User: The target is the ribonuclease VapC from Chloroflexota.

Target sequence: MTCFLDANVAIHALGNDGNAAPPCQEILNLGEAHPGACRTSAEVFQEVLHVLGRQQLRSRLAVTLRLLDGATGRNAASLLRSDVLRAATADLPPNLQARDRVHLAVMARLGITSIISTDRAFDGIPGITRLDPLTLDSWRDTVFTATP

Starting binder: DDARRAYMLAMLIARAMERDDDDDDDDAMEAAEQYIRQAMRYVLKKSNSEEDKESLRQLQEELDRVARRRRRRRQ

Computed backbone of the complex, before any changes:
């Protein structure tokens, strides 16, 4: 089973964000140790760049991108024009942000239905399972089952 | 527990920074040093077991490697 790794996991892992940082750090470690368990996309890399590109956060940008790359098997999918067009017309909740719609479109192209994310906006989307970092112990053995 | 997580994160970062020999910017190397030093502080708060001493040696080795790379780039 392959899961999609959302940008907020990598951002929380190196942030000061209270309770989410430890499980997000563990997820990055597990992804690095289990190649093929997690995938992501160029749009997720762009989201990390957008968030951390502000001057106060630039000191950790390169490290965060490298950890994201390692945790996803150095196999991030390219973002395609068709992903964006599909995201624009998908029958999804109207309050879902544009970037999240793009993530779902990439997931559909890759045949991935689970997303590791702190963003509750993914809850309740038909066919999509959100794996919450805060409950990592409840799902980690299902996702990270290959010998490290 | 917090020391183990800090140690594992620091070693993961050190491995990520070592594998890519291309020029990393000074900000990336400085951030890596900060995480390694933070892990050393956590380990020092624990008991002075042989396992903790070995963790500190490993963290010091990675810190020295990152520092040497930064000095070469600043010349």
């Amino acid at each position: 089973m392959t899961c999609f790794l959302d940008a907020n996991v990598a951002i929380h892992a190196l942030g000061n964000d209270g309770n989410a940082a430890p499980p997000c750090q563990e997820i990055l470690n597990l992804g690095e140790a289990h190649p093929g368990a997690c995938r992501t996309s160029a749009e997720v890399f762009q989201e990390v760049l957008h968030v951390l590109g502000r001057q106060q956060l630039r000191s950790r940008l390169a490290v965060t991108l490298r950890l994201l790359d390692g945790a996803t098997g150095r196999n991030a999918a390219s973002l395609l024009r068709s992903d964006v067009l599909r995201a624009a017309t998908a029958d999804l909740p109207p309050n879902l942000q544009a970037r999240d719609r793009v993530h779902l479109a990439v997931m559909a192209r890759l045949g991935i239905t689970s997303i590791i994310s702190t963003d509750r906006a993914f809850d309740g989307i038909p066919g999509i399972t959100r794996l919450d970092p805060l409950t990592l112990d409840s799902w980690r053995d299902t996702v990270f089952t290959a010998t490290p | 527990d917090d020391a183990r997580r800090a140690y594992m994160l620091a070693m993961l970062i050190a491995r990520a920074m070592e594998r890519d020999d291309d020029d990393d910017d000074d900000d990336a190397m400085e951030a890596a040093e900060q995480y390694i030093r933070q892990a050393m502080r956590y380990v020092l708060k624990k008991s002075n077991s042989e396992e903790d001493k070995e963790s500190l040696r490993q963290l010091q080795e990675e810190l020295d490697r990152v520092a040497r790379r930064r000095r070469r780039r600043r010349q």

Expert: All structures here are modeled, so every effect on binding is a prediction rather than a measurement.

User: The first design swaps D to Q at position 24 of the binder. What happens?

Expert: Predicted affinity holds steady, so the starting binder remains the working design. D24, in a loop, forms a salt bridge with the target's R66, which neutral glutamine only grazes. That charge pair appears dispensable.

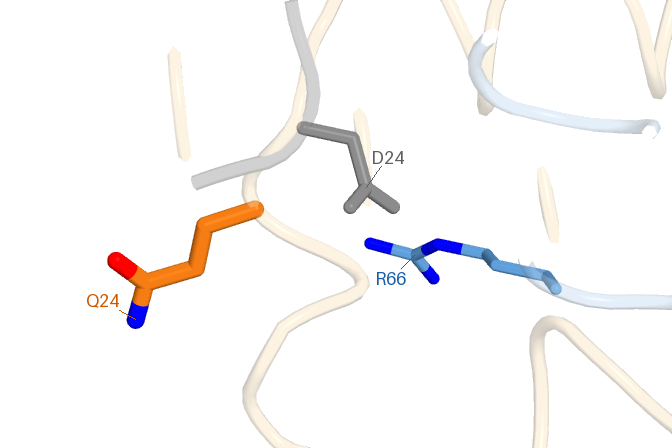
D to Q at position 24 near target R66, with the old side chain gray, the new one orange and target residues blue. These views use one predicted model apiece and draw its polar contacts as dashes; the description keeps to bonds found in a majority of the models.

User: What about A to Q at position 16, in the first helix?

Expert: Computed binding is about the same, and the swap is set aside. Alanine rests against the target's R66 and makes a backbone hydrogen bond to it. Glutamine instead meets target L67 and hydrogen-bonds to R74, apparently an even trade.

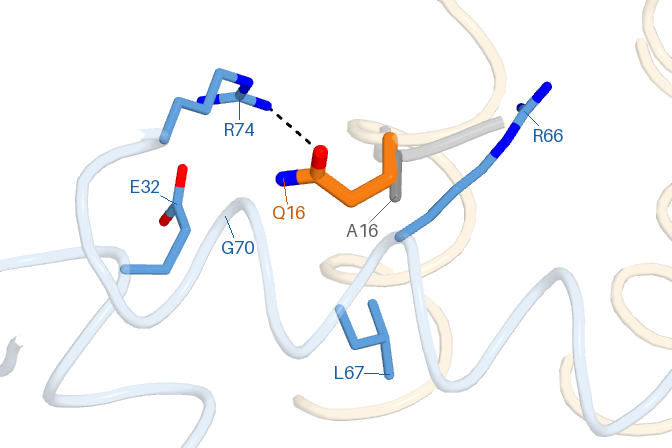
A to Q at position 16, with target R66, L67 and R74.

User: And A to G at position 16 with D to Q at position 20?

Expert: Predicted affinity falls, so neither is kept. Both original residues touch the target's R66, D20 through a salt bridge. The variant cannot be placed reliably, so the cost could come from the lost charge, a helix loosened by glycine, or both.

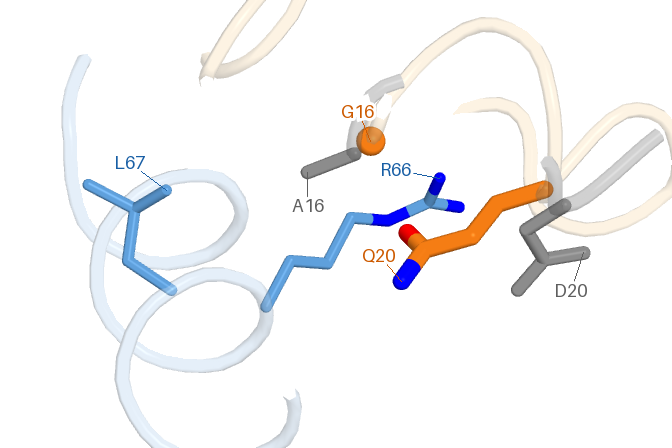
A to G at position 16 and D to Q at position 20, overlaid on the earlier pose by target R66 and L67.

User: What does A to G at position 31 do?

Expert: Computed binding goes up sharply, and this becomes the working design. Alanine in the second helix presses against target S59, while glycine only brushes S59 and V63. Elsewhere, binder R19 gains contact with target R74, and binder D27 with target R58. Removing the methyl group may let the helix settle more comfortably.

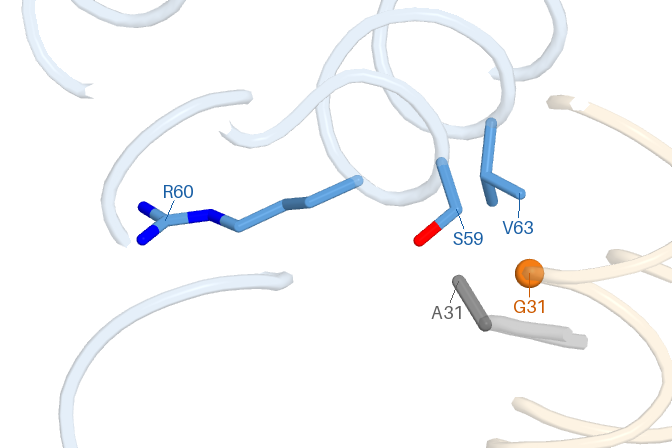
A to G at position 31, facing target S59, R60 and V63.

User: Next comes D to E at positions 25 and 27.

Expert: The predicted effect is neutral, and the working design stands. E25 keeps the salt bridge to target R66, and E27 still lies against target R58. Despite some shuffling of other contacts, the longer acids seem to do the same job.

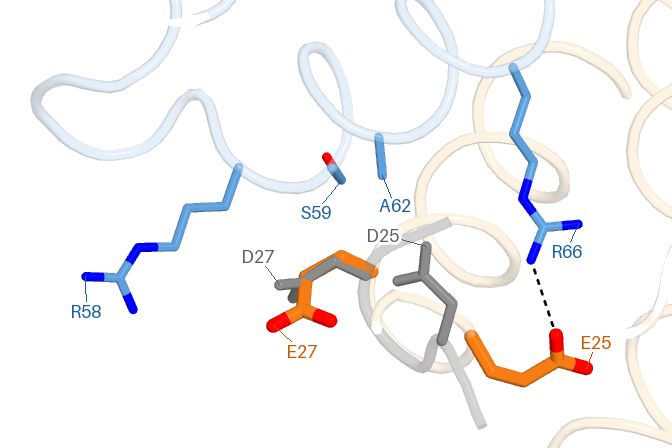
D to E at positions 25 and 27, near target R58 and R66.

User: How about D to V at position 20 and A to L at position 28?

Expert: The pair is predicted to strengthen binding and is carried forward. D20 has no stable contact by now, whereas valine meets target R66. Leucine keeps alanine's contacts with target A62 and R66 and adds V63. Better nonpolar coverage plausibly outweighs the loss of binder D25's salt bridge, though neither swap is isolated.

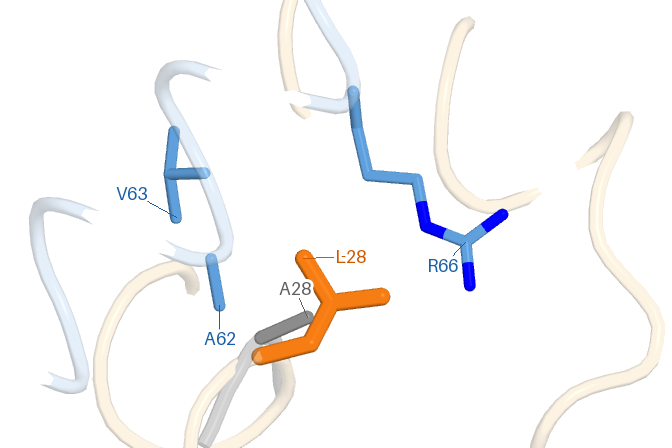
A to L at position 28, against target A62, V63 and R66.

User: Now take A to L at position 16, L to M at position 28 and A to E at position 32.

Expert: Predicted affinity falls steeply, and all three are dropped. Beforehand, binder A16 skims target L67, binder L28 covers target A62, V63 and R66, and binder A32 skims target V63. No dependable pose emerges afterward. A charge beside nonpolar V63 could be costly, but that is conjecture.

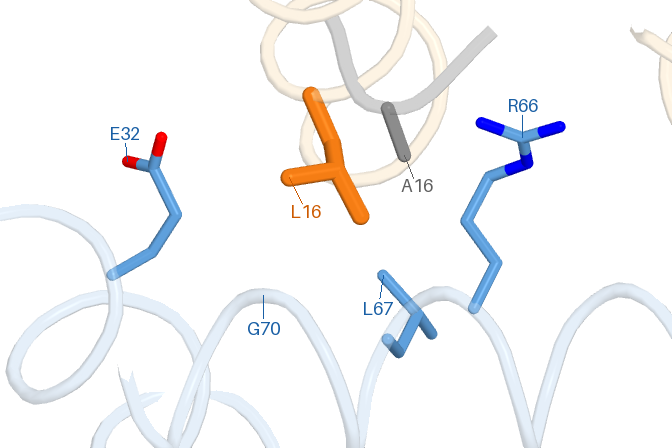
A to L at position 16, with target E32, R66 and L67.

User: What follows from M to L at position 8, L to F at position 9 and A to H at position 16?

Expert: Computed binding goes up, making this the working design. Binder L8 makes a backbone hydrogen bond to target N29, which methionine hardly reaches. F9 keeps leucine's contacts with target L14 and Q25 and adds A13, L28 and L67, a largely hydrophobic patch suited to an aromatic ring. Binder H16 hydrogen-bonds to target E32 and R66. Any of the three may contribute.

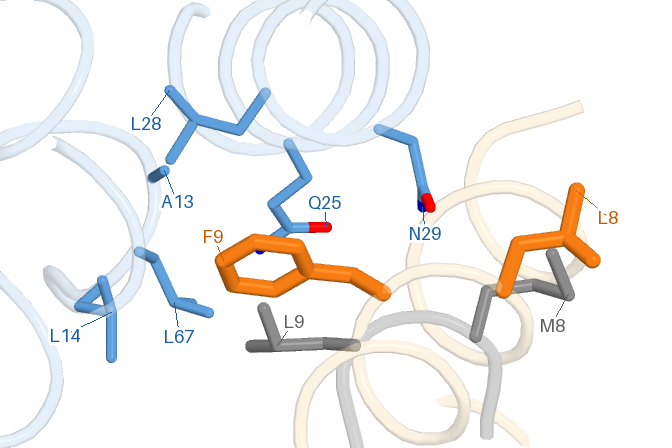
M to L at position 8 and L to F at position 9, with target A13, L14, Q25, L28, N29 and L67.

User: Consider I to F at position 13, D to N at position 27, Q to R at position 34 and Y to I at position 42.

Expert: The predicted effect is strongly negative, so none is kept. The binder shifts, and F13 meets target L14 and V63 where isoleucine meets V63 and L67. N27 loses the salt bridge to target R58, R34 the hydrogen bond to target S59, and I42 a faint contact with target P22. The bulkier ring may displace the helix, but several losses coincide.

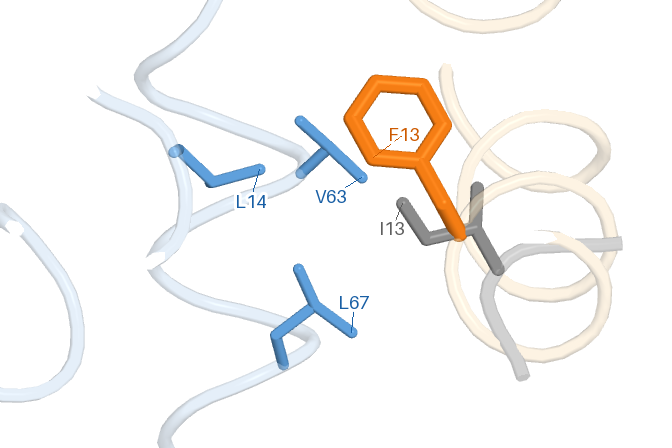
I to F at position 13, among target L14, V63 and L67.

User: And L to Q at position 12, V to T at position 20, D to Y at position 27 and Y to M at position 35?

Expert: These are predicted to weaken binding and are left behind. Q12 hydrogen-bonds to target E32 but gives up leucine's contact with target L67. Y27 replaces the salt bridge to target R58 with a hydrogen bond, and M35 still meets target L14 but loses tyrosine's bond to Q25. T20, like valine, only grazes target R66. The new polar bonds seemingly fail to repay the losses.

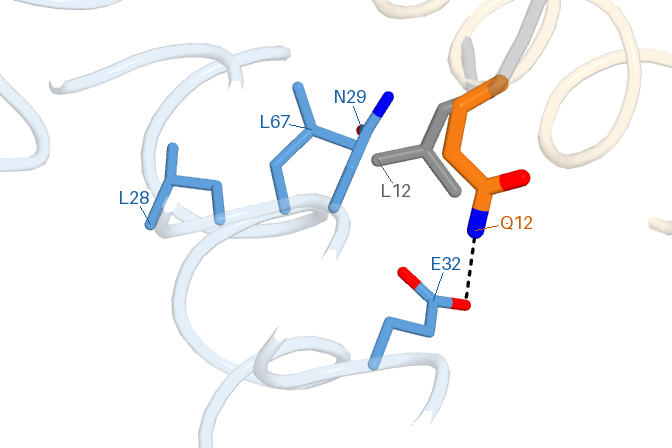
L to Q at position 12, with target N29, E32 and L67.

User: What about R to V at position 5, L to K at position 12, D to P at position 27 and L to Q at position 28?

Expert: Computed binding goes down sharply, and the working design stays. The swaps remove binder R5's salt bridge to target E26, binder D27's to target R58, and the leucines covering target L67 and V63. Proline may also disturb the second helix. Without a trustworthy pose, these causes cannot be separated.

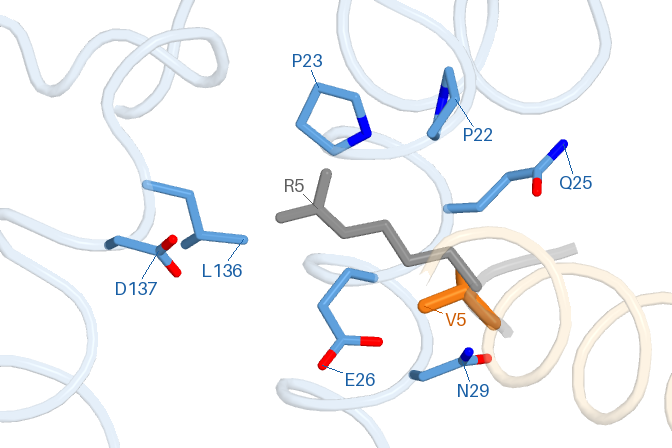
R to V at position 5, near target P22, P23 and E26.

User: Suppose the swaps are R to Y at position 5 and L to K at position 28.

Expert: Predicted affinity falls a long way, so both are discarded. Tyrosine cannot keep arginine's salt bridge to target E26, and lysine brings a positive charge to where leucine meets target A62, V63 and R66. That looks like a poor match, but the variant's placement is too uncertain to confirm it.

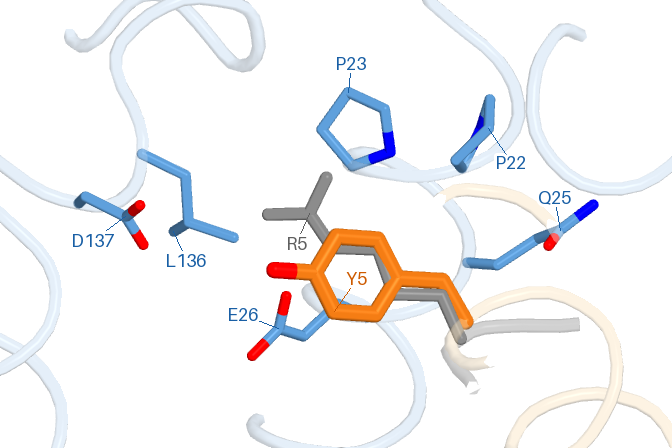
R to Y at position 5, overlaid on the earlier pose by target P22, P23 and E26.

User: What does A to S at position 32 do alone?

Expert: It is predicted to weaken binding greatly and is not adopted. Alanine lightly touches target V63, while serine has no lasting contact. The binder shifts, and its R5 leaves target E26 for Q25 and N29. So small a local contact doesn't explain the loss; serine's lower helix propensity or its polarity might.

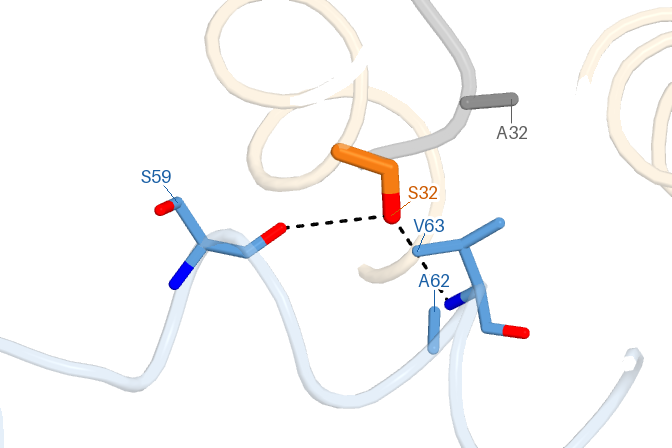
A to S at position 32, with the old binder overlaid on the new pose near target S59, A62 and V63.

User: Next are R to K at position 5, L to S at position 12 and Q to H at position 38.

Expert: Computed binding goes down heavily, leaving the working design unchanged. K5 preserves the salt bridge to target E26 but loses P23. S12 hydrogen-bonds to target N29 and no longer reaches E32 or L67, while H38 loses glutamine's hydrogen bond to target N16. The missing leucine bulk is a plausible cause, though not an isolated one.

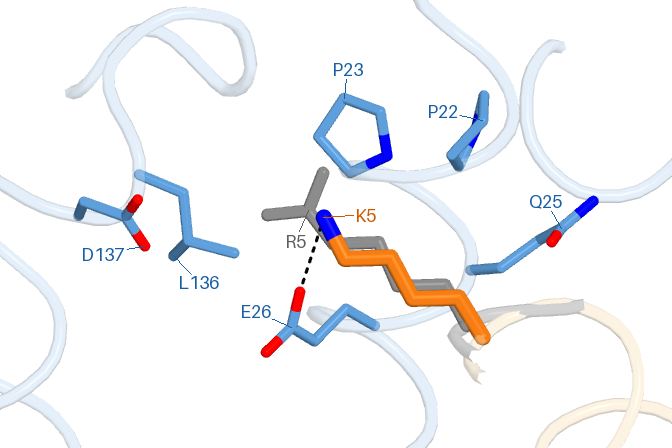
R to K at position 5, beside target P22, P23 and E26.

User: How about R to L at position 5, M to A at position 17, D to P at position 21 and M to L at position 29?

Expert: The predicted effect is positive, and this becomes the working design. L5 lies along target P22, Q25 and E26 without arginine's salt bridge, suggesting that nonpolar contact can serve here. The other three positions have no persistent target contact before or after, but could affect the binder's shape. Binder Y35 also gains a hydrogen bond to the backbone of target L14 and contacts with R60 and V63.

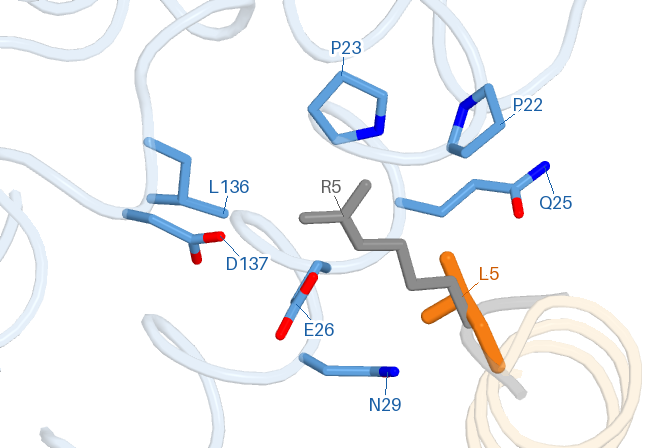
R to L at position 5, with target P22, Q25 and E26.

User: And F to Y at position 9, V to T at position 20 and D to G at position 27?

Expert: Predicted affinity falls drastically, and the set is rejected. Tyrosine adds a hydroxyl where phenylalanine sits among target A13, L14, L28 and L67, and glycine removes the salt bridge to target R58. Binder V20 has only a glancing contact with target R66 to lose. No credible pose shows which matters.

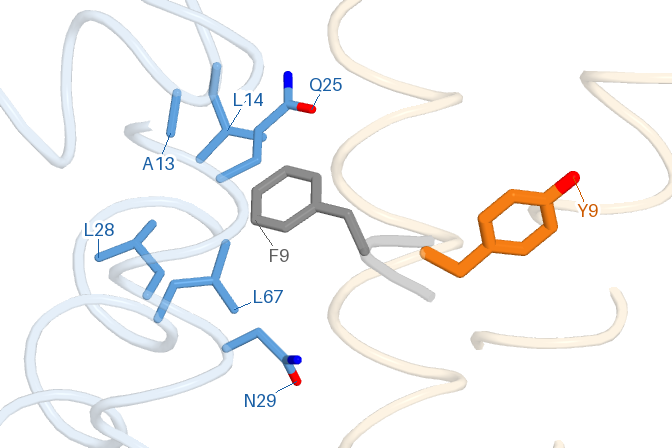
F to Y at position 9, among target A13, L14, L28 and L67.

User: What happens with R to A at position 19 and K to E at position 45?

Expert: Computed binding barely moves, so the working design stands. Alanine removes a positive charge near target R74 and just brushes R66, while position 45 has no regular contact either way. The possible repulsion seems to cost little.

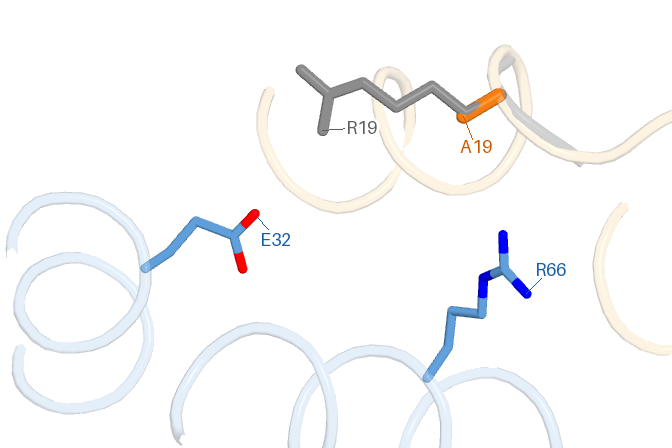
R to A at position 19, near target E32 and R66.

User: Now take L to N at position 5, D to A at position 25 and E to K at position 62.

Expert: The predicted effect is severely negative, and none carries forward. Binder D25 only skims target A62, and binder E62 has no stable contact. That makes the loss of leucine against target P22, Q25 and E26 the natural suspect, although the variant yields no reliable pose.

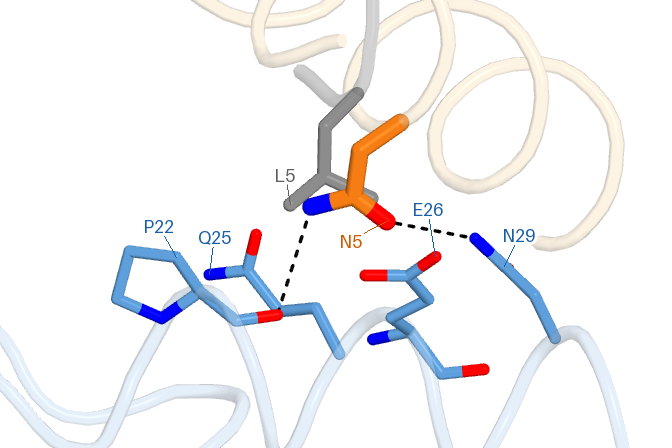
L to N at position 5, by target P22, Q25 and E26.

User: What about H to E at position 16?

Expert: Predicted affinity is essentially unchanged, and histidine stays. Both residues lie against target R66 and L67. Glutamate gains a salt bridge to target R74 but replaces the hydrogen bond to target E32 with neighboring negative charges, and these effects may cancel.

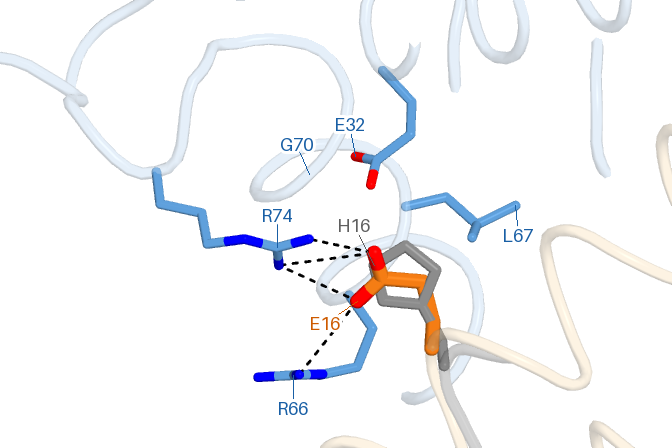
H to E at position 16, with target E32, R66, L67 and R74.

User: Which design is best overall, and what does this target want?

Expert: The best is the working design formed when leucine enters position 5. Its modeled interface is confident, and its predicted binding is far stronger than at the start.

Final binder: DDARLAYLFAMLIARHAERVPDDDDDDLLEGAEQYIRQAMRYVLKKSNSEEDKESLRQLQEELDRVARRRRRRRQ

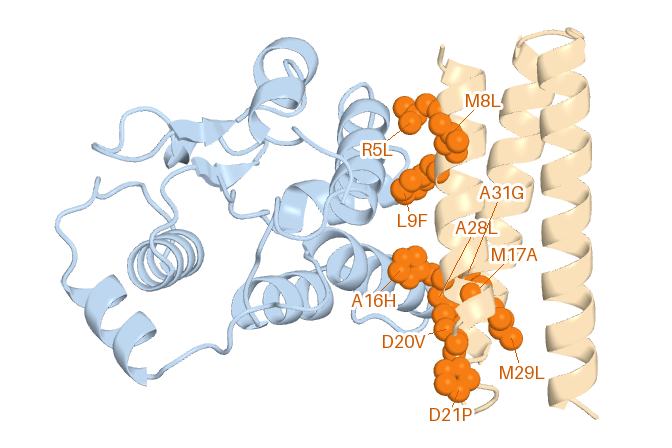
The final complex, with the target pale blue, the binder pale orange and side chains that differ from the start as orange spheres.

The predictions favor a hydrophobic face on the binder's first helix: L5 at target P22, F9 among target A13, L14, L28 and L67, and L12 and I13 against target L67. On the second helix, they favor L28 over target A62 and V63, Y35 at target L14, and glycine at position 31, the one swap that brings a large predicted gain alone.

Around this core, the favored design pairs binder D27 with target R58, binder Q34 with target S59 and binder Q38 with target N16. Position 16 accepts histidine or glutamate, and the charges at 19 and 24 appear optional.

The predictions argue against serine at binder position 32. They also disfavor polar replacements for the binder's L5, F9, L12 and L28, and losing the acid at 27, though that evidence comes only from combined swaps.